# Varying a nanobody against the copper chaperone PCu(A)C

The nanobody covered a patch of beta strands and a neighbouring loop rich in proline and alanine on PCu(A)C, a copper chaperone from Guyparkeria.

Target sequence: MQAAELQVSEPWVALAPPGAHATAGFMELHNPGDEPVDLVAADADGFDAVELHRSVNENGMHRMIEQERITVPAGGSVRLAPGGYHVMLIGIQRELAEGENVTLELTLADGSRQTVDAPVTPRGQAMGSHDSGHGHEH

Starting nanobody: EVQLVESGGGLVQPGGSLTLSCAASGFDIGGWDSAWYRQAPGKKRELVAFILGGGFPMYMDSVKGRFTISRDNAKNSVYLQMNSLRAEDTAVYYCAAVTNQKRSVSWGQGTLVTVSS

The two are predicted to dock like this:
């Protein structure tokens, strides 16, 4: 039996302000299979810890809640994006520069692992004219 | 052209609250990352909180649970709600924002917060 696999698209890591000790990684996860796939862990060189989190907005209060897993439904997709699910990168051991890649290792519930190269990206560049139809009409 | 203007600082007792405001002009603050820094007397300027251009607030451990960063795109402004203030929060608070794709950072002139009994 082939191990579970997620299709990862548009991975990126936010370029954090100077002095930040944490930042976040984002991507879209698509499960082409016929059974749910759970992402249960992530890791990255250059950070002390990597956690799965979800941002929630309850009556104007923004909170981040650590997740044991992120379930991608069979045939479905889950987007890790600002304001939602994300990969929390804690304890930045080295300065991150725009265009540099952070290599993430994703671990699925069946024990399989996938490597994702996520460029360190300013949000504006990642969300520029190509993806900005929501914010500006230019 | 690009400006950030902080306001809302003042004298407050321990346990009190203040809301800092940062009005931006010359660029659309909602498209870029914004941050609050602070500098206490005799110390280096330190990051307090930041918010990514699309949302997603992050906080340093010393203020987590007490401070809330937010952005109002209609007013082109970033805010820092500070609750449960402590003497060690006394500092000049600076707004900073990334203003273009080259990651140019603009700074405000700062607003003083004094927490004293």
């Amino acid at each position: 039996m082939q191990a579970a696999e997620l299709q990862v698209s548009e991975p990126w890591v936010a370029l954090a302000p100077p002095g930040a000790h944490a930042t976040a990684g984002f991507m879209e996860l698509h499960n082409p299979g016929d059974e749910p796939v759970d992402l249960v862990a992530a890791d990255a060189d250059g950070f002390d810890a990597v956690e799965l989190h979800r941002s929630v907005n309850e009556n104007g209060m923004h909170r981040m809640i650590e997740q044991e897993r992120i379930t991608v439904p069979a045939g479905g997709s889950v987007r890790l994006a600002p304001g939602g699910y994300h990969v929390m990168l804690i304890g930045i051991q080295r300065e991150l520069a725009e265009g540099e890649n952070v290599t993430l290792e994703l671990t699925l519930a069946d024990g399989s692992r996938q490597t994702v190269d996520a460029p360190v990206t300013p949000r504006g560049q990642a969300m520029g004219s190509h993806d900005s139809g929501h914010g500006h009409e230019h | 052209e690009v400006q950030l203007v902080e306001s809302g600082g003042g004298l407050v007792q321990p346990g009190g609250s203040l809301t800092l405001s940062c009005a931006a002009s010359g660029f659309d603050i909602g498209g870029w990352d914004s941050a609050w820094y602070r500098q206490a007397p005799g110390k280096k300027r330190e990051l307090v909180a930041f918010i990514l251009g699309g949302g997603f607030p992050m906080y340093m451990d010393s203020v987590k649970g007490r401070f809330t960063i937010s952005r109002d795109n209609a007013k082109n402004s970033v805010y820092l709600q500070m609750n449960s203030l402590r003497a060690e929060d006394t500092a000049v608070y600076y707004c900073a924002a990334v203003t273009n794709q080259k990651r140019s950072v603009s700074w405000g002139q700062g607003t003083l917060v004094t927490v004293s009994s």

Numbering runs sequentially along each chain rather than by an antibody scheme. At the start, the binder's framework residues Tyr37, Leu47 and Met60 met the target loop from Pro17 to His21, while its second complementarity-determining region (CDR2) lay across the strands. Each trial altered the running best, and its changes were carried forward only if the result improved on it. All structures and binding outcomes here were predicted by computer, not measured at the bench.

## Trial 1: leucine 52 to histidine, glycine 54 to glutamine

In CDR2, Leu52 rested against the target's Ala14 and Phe26, while Gly54 had no consistent partner. The variant was less likely to bind, by the model. It could not be placed reliably, so new contacts were unknown. Polar histidine may have suited that nonpolar spot poorly, but either change could have been responsible.

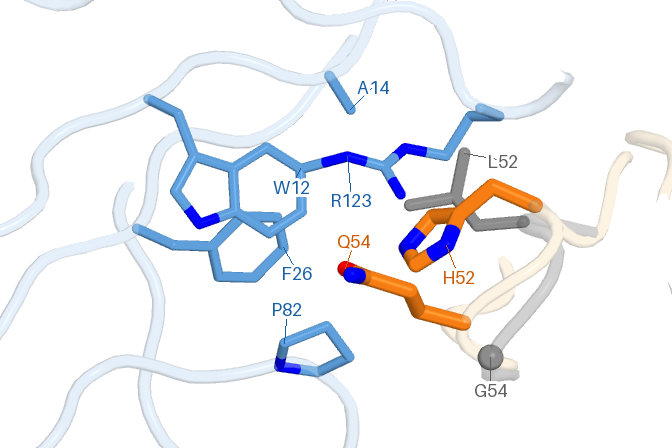
Leucine 52 to histidine and glycine 54 to glutamine, with old side chains gray, new ones orange, and target residues including Ala14, Phe26 and Pro82 blue. Throughout, dashed lines are the polar contacts of just the one model drawn; the description keeps to bonds found in a majority of the models.

## Trial 2: phenylalanine 50 to tyrosine, leucine 52 to lysine

CDR2's Phe50 touched the target's Ala16, Pro17 and Ala20, and Leu52 touched Ala14 and Phe26. The model judged binding less likely and found no dependable arrangement. Burying a hydroxyl or a charge against these nonpolar residues was plausibly costly.

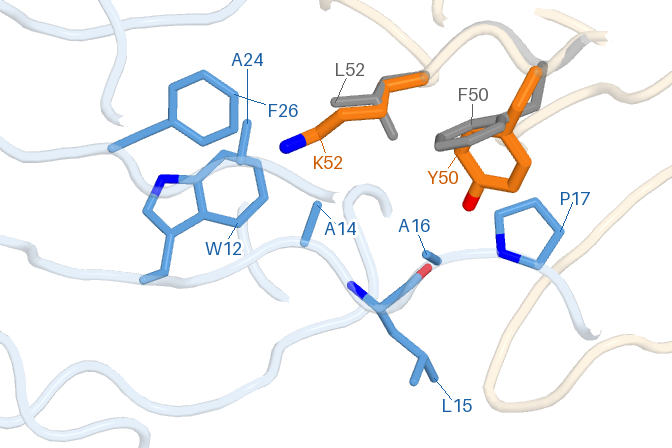
Phenylalanine 50 to tyrosine and leucine 52 to lysine, overlaid on the earlier pose near target Ala14, Pro17 and Phe26.

## Trial 3: phenylalanine 56 to leucine

The ring of Phe56, in CDR2, met the target's Ala24, Phe26, Met64, Pro82 and His86. With leucine the design was more likely to bind, by the model, and became the running best. Leu56 kept only Phe26, Pro82 and His86, and the binder's Leu52 lost Phe26. Since contact shrank, the smaller side chain may simply have fitted with less strain.

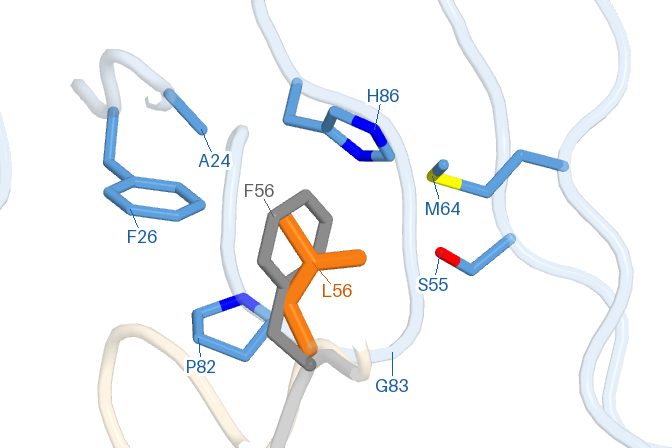
Phenylalanine 56 to leucine, near target Phe26, Met64, Pro82 and His86.

## Trial 4: tryptophan 32 to tyrosine, arginine 103 to glycine

Neither CDR1's Trp32 nor CDR3's Arg103 engaged the target consistently in the running best. Binding became more likely in the model, and both changes were kept. Tyr32 grazed the target's Arg123 and Gly103 found no partner, while the binder's Leu56 and Met58 lost target Phe26 and Ala22, respectively. These contacts did not explain the gain.

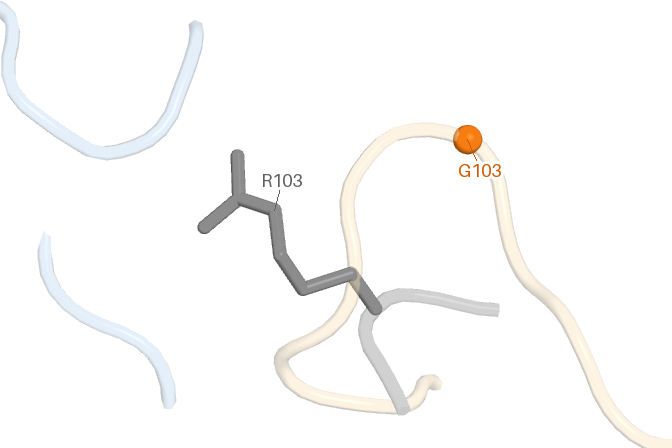
Arginine 103 to glycine, with the old binder overlaid on the new pose and no target residue near enough to draw.

## Trial 5: leucine 56 to aspartate, proline 57 to serine

In CDR2, Leu56 now lay against the target's Met64 and His86, and Pro57 against His62. This variant was far less likely to bind, by the model, and its placement was uncertain. A charge in a largely nonpolar site was a likely cause, though serine may have contributed.

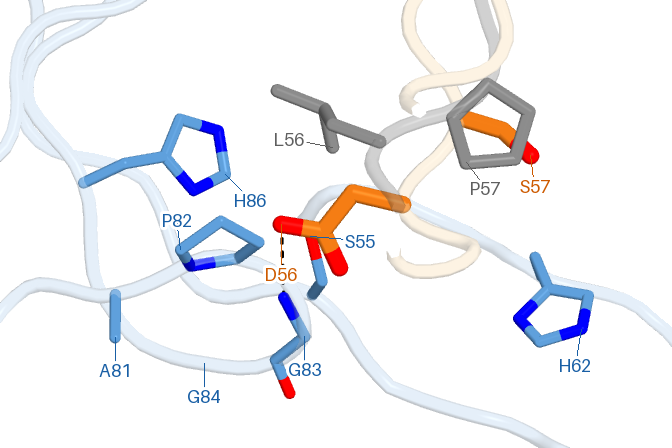
Leucine 56 to aspartate and proline 57 to serine, near target His62, Pro82 and His86.

## Trial 6: glycine 30 to serine, leucine 56 to phenylalanine

CDR1's Gly30 had no regular partner, whereas Leu56 touched the target's Met64 and His86. The modelled likelihood of binding fell sharply. Ser30 brushed target Arg123 and Phe56 regained its original contacts, but the binder moved and its Leu52 lost target Ala16 and Thr23. The ring may have displaced CDR2.

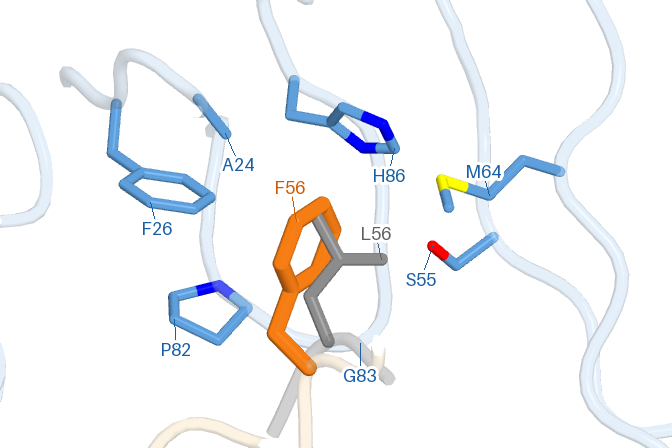
Leucine 56 to phenylalanine, near target Ala24, Phe26, Met64 and His86.

## Trial 7: glycine 31 to glutamine, aspartate 33 to threonine

Both CDR1 residues met the target's Arg123, Gly31 only faintly. The model rated the variant more likely to bind, making it the running best. As the binder repositioned, Gln31 hydrogen-bonded to target Arg123 and, backbone to backbone, to Gly124. Thr33 hydrogen-bonded to the target's Leu15 backbone and leaned on Pro17, a setting apt for its hydroxyl and methyl groups. The binder's Tyr32 also settled against Arg123, and its Met58 against Ala22 and Thr23. Together the changes probably anchored CDR1 better.

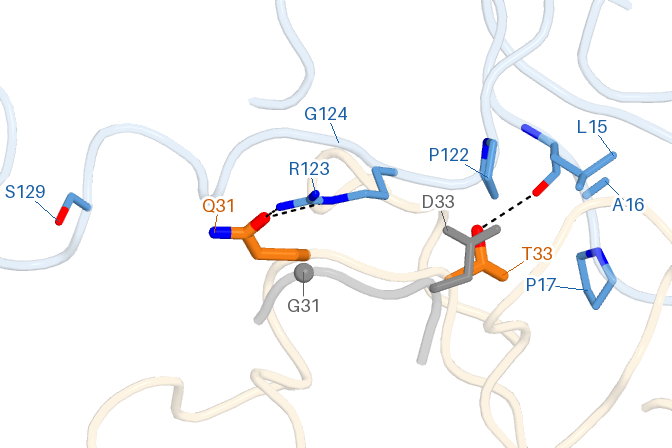
Glycine 31 to glutamine and aspartate 33 to threonine, near target Leu15, Pro17, Arg123 and Gly124.

## Trial 8: leucine 56 to phenylalanine, glutamine 101 to valine

The binder's Leu56 touched target Met64 and His86, and CDR3's Gln101 touched target Glu98. By the model, binding was less likely. Val101 retained Glu98 and Phe56 added target Ala24, but the binder's Leu52 lost Ala16, Thr23 and Ala24. The ring seemed to gain contact at its neighbour's expense.

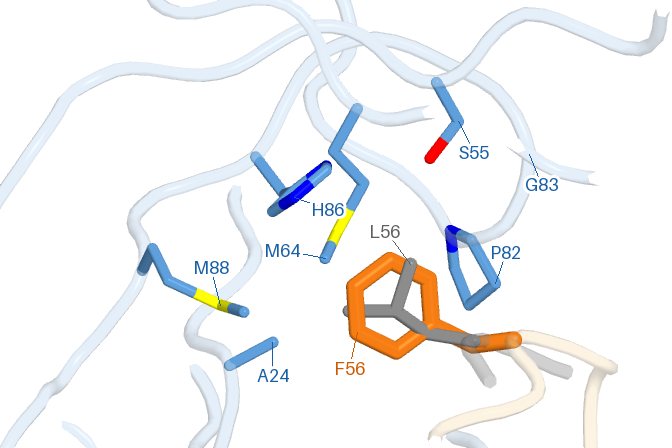
Leucine 56 to phenylalanine, near target Ala24, Met64 and His86.

## Trial 9: glycine 55 to tryptophan

Gly55, in CDR2, only skimmed the target's Pro82. Tryptophan left the design far less likely to bind, by the model. It lay against Pro82, but the binder shifted, its Ala35 losing target Pro17 and its Met58 losing target Thr23. This position probably needed glycine's small size or backbone freedom.

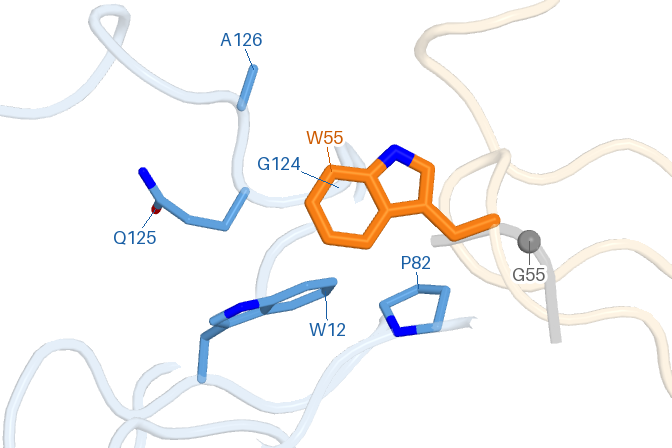
Glycine 55 to tryptophan, near target Trp12, Pro82 and Gly124.

## Trial 10: glycine 30 to serine, leucine 56 to tyrosine

The binder's Gly30 grazed target Gly124, and its Leu56 met Met64 and His86. The model found binding far less likely. Ser30 had no lasting contact, while Tyr56 added target Ala24 and Phe26 and hydrogen-bonded to His86. The binder moved, suggesting that the ring, the serine or both disturbed its fit.

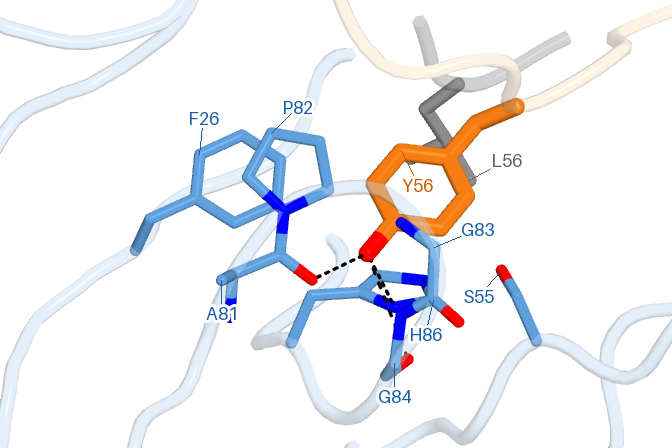
Leucine 56 to tyrosine, near target Phe26, Pro82 and His86.

## Trial 11: proline 57 to isoleucine, methionine 58 to tyrosine

In CDR2, Pro57 rested on the target's His62, and Met58 on Ala22, Thr23 and Met88. Predicted binding became far less likely. Ile57 left His62 and just reached target Met64, while Tyr58 exchanged Thr23 for Met64. A rigid ring may have followed this surface less well than flexible methionine, though isoleucine could have shared the cost.

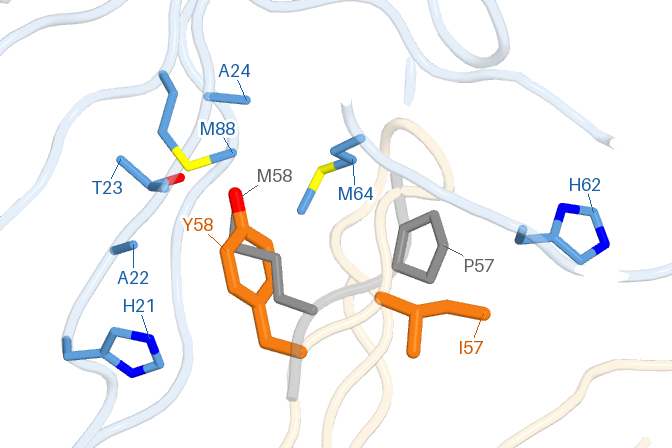
Proline 57 to isoleucine and methionine 58 to tyrosine, near target Thr23, His62, Met64 and Met88.

## Trial 12: glutamine 31 to aspartate, methionine 58 to tyrosine

The binder's Gln31 hydrogen-bonded to target Arg123 and Gly124, and its Met58 covered Ala22, Thr23 and Met88. The result was less likely to bind, by the model. Asp31 kept the Gly124 bond and formed a salt bridge with Arg123, while Tyr58 again traded Thr23 for Met64. Any benefit from pairing charges was apparently outweighed.

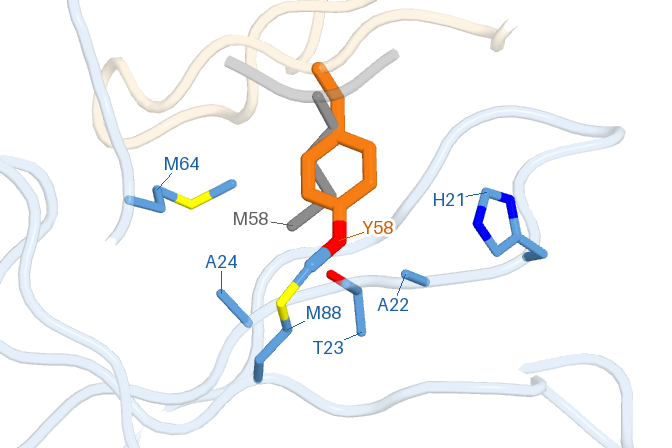
Methionine 58 to tyrosine, near target Ala22, Thr23, Met64 and Met88.

## Trial 13: glycine 54 to tyrosine, glutamine 101 to valine

The binder's Gly54 lightly touched target Pro82 and Gly124, and its Gln101 met Glu98. In the model, the chance of binding dropped steeply. Tyr54 lay against target Trp12 and Pro82, and Val101 kept Glu98. Bulk or lost flexibility at position 54 was a plausible cause, although that change was not tested alone.

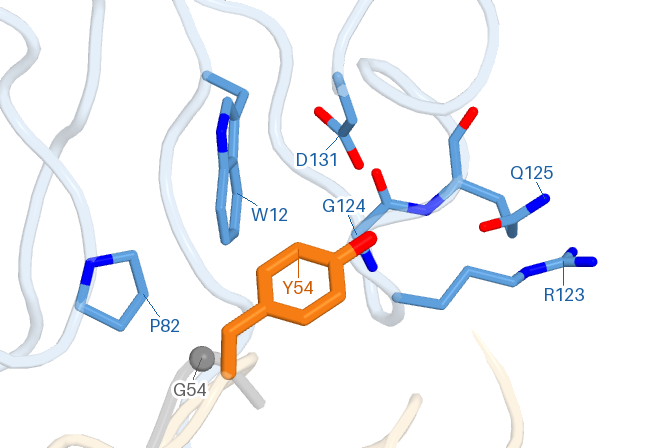
Glycine 54 to tyrosine, near target Trp12, Pro82 and Gly124.

## Trial 14: leucine 56 to tyrosine, methionine 58 to tyrosine

Between them, these CDR2 residues covered the target's Ala22, Thr23, Met64, His86 and Met88. The tyrosines made binding far less likely, by the model. Tyr56 spread widely, hydrogen-bonding to target His86 and the backbone of Ala81, Gly83 and Gly84. However, the binder's Tyr58 lost Ala22 and Thr23, its Leu52 lost Ala16, and its Gln101 lost Glu98. The new bonds apparently could not repay a poorer fit elsewhere.

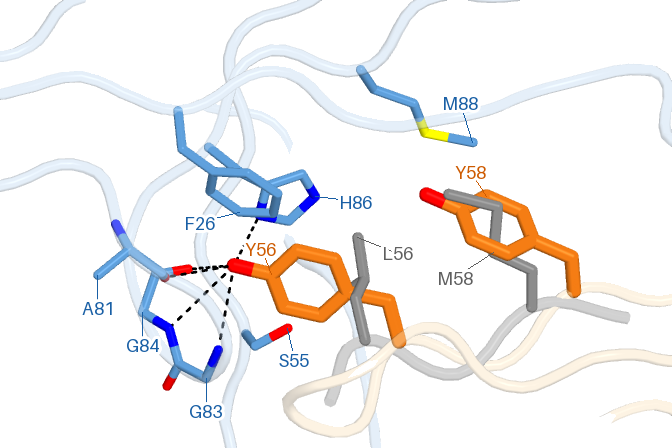
Leucine 56 and methionine 58 each to tyrosine, near target Gly83, His86 and Met88.

## Trial 15: proline 57 to glutamine, glutamine 101 to asparagine

The binder's Pro57 and Gln101 touched target His62 and Glu98, respectively. The variant was about as likely to bind, by the model, so the running best stayed. Gln57 kept His62, and the shorter Asn101 scarcely reached Glu98. Neither original side chain seemed essential, unless opposing effects cancelled.

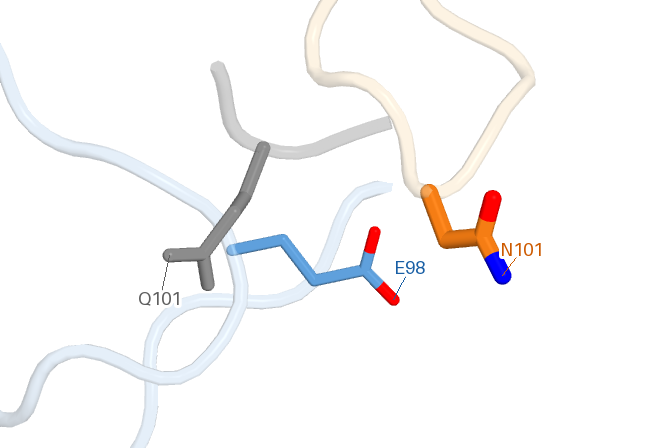
Glutamine 101 to asparagine near target Glu98, with the old binder overlaid on the new pose.

## Trial 16: leucine 56 to phenylalanine, glutamine 101 to serine

The binder's Leu56 lay on target Met64 and His86, and its Gln101 on Glu98. The model considered this pairing less likely to bind. Ser101 retained Glu98 and Phe56 added target Ala24 and Met88, but the binder's Leu52 lost the same contacts as in trial 8, again suggesting crowding by the ring.

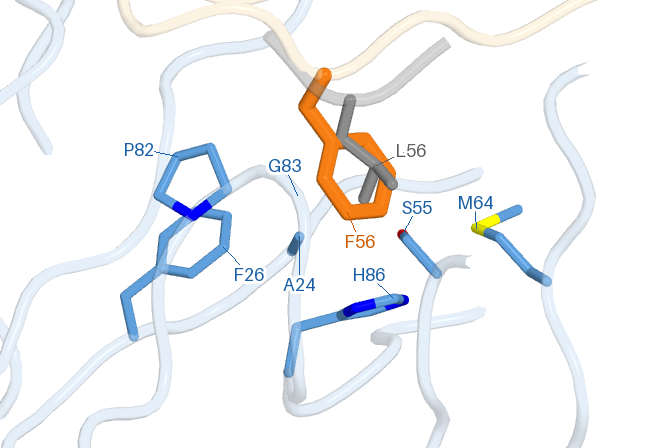
Leucine 56 to phenylalanine, near target Ala24, Phe26, Met64 and His86.

## Trial 17: proline 57 to isoleucine

CDR2's Pro57 sat against the target's His62. Isoleucine alone lowered the modelled likelihood of binding. It kept His62, but the binder's Leu52 lost target Ala24. Since glutamine had seemed tolerable here, isoleucine's branching next to the backbone may have mattered more than the loss of proline.

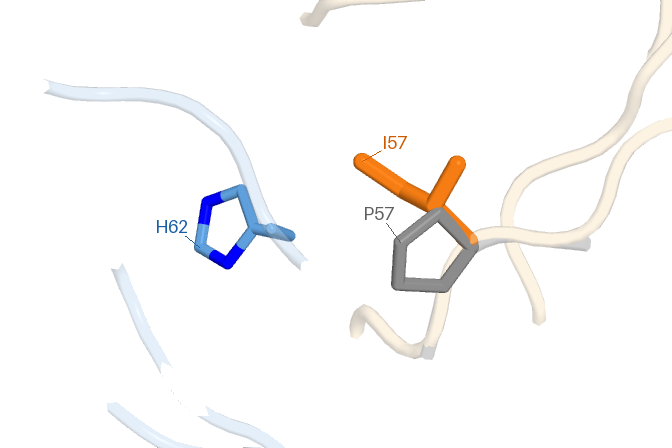
Proline 57 to isoleucine, beside target His62.

## The best design and what the target wanted

The design from trial 7 ranked highest and was far more likely to bind than the start, by the model, with a confidently predicted interface. It carried Gln31, Tyr32, Thr33, Leu56 and Gly103.

Final nanobody: EVQLVESGGGLVQPGGSLTLSCAASGFDIGQYTSAWYRQAPGKKRELVAFILGGGLPMYMDSVKGRFTISRDNAKNSVYLQMNSLRAEDTAVYYCAAVTNQKGSVSWGQGTLVTVSS

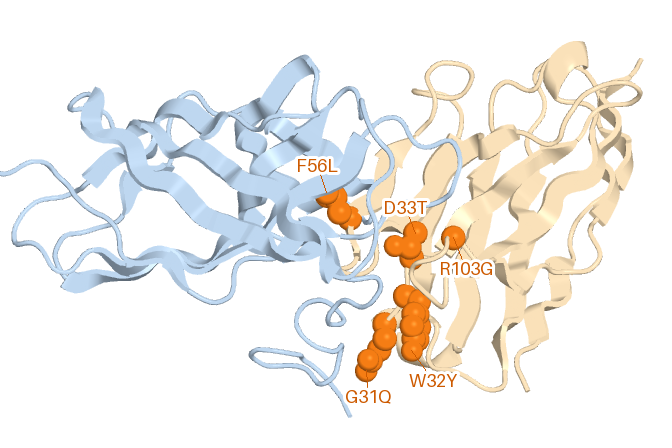
The final complex, with the target pale blue, the binder pale orange, and side chains differing from the start as orange spheres.

The predictions favored moderately sized nonpolar side chains over the target's strands: the binder's Leu52 on Ala14, Thr23 and Ala24, its Leu56 on Met64 and His86, and its Met58 on Ala22, Thr23 and Met88. Of these, only leucine's advantage over phenylalanine at position 56 was isolated. The binder's Ala35, Leu47, Phe50, Val98 and Val105 gave the target's Leu15 to Ala20 loop a nonpolar bed, with its Tyr37 bonding to the loop's backbone. In CDR1, the predictions favored Gln31 and Thr33 together, neutral hydrogen-bonding partners for target Arg123, Gly124 and Leu15.

The predictions disfavored variants with aromatic rings at binder positions 54, 55, 56 or 58, polar or charged residues at 52 or 56, or isoleucine at 57, although much of that evidence came from paired changes. They favored keeping glycines 54 and 55 and preserving the fit of the whole CDR2 loop over adding contacts at any one position.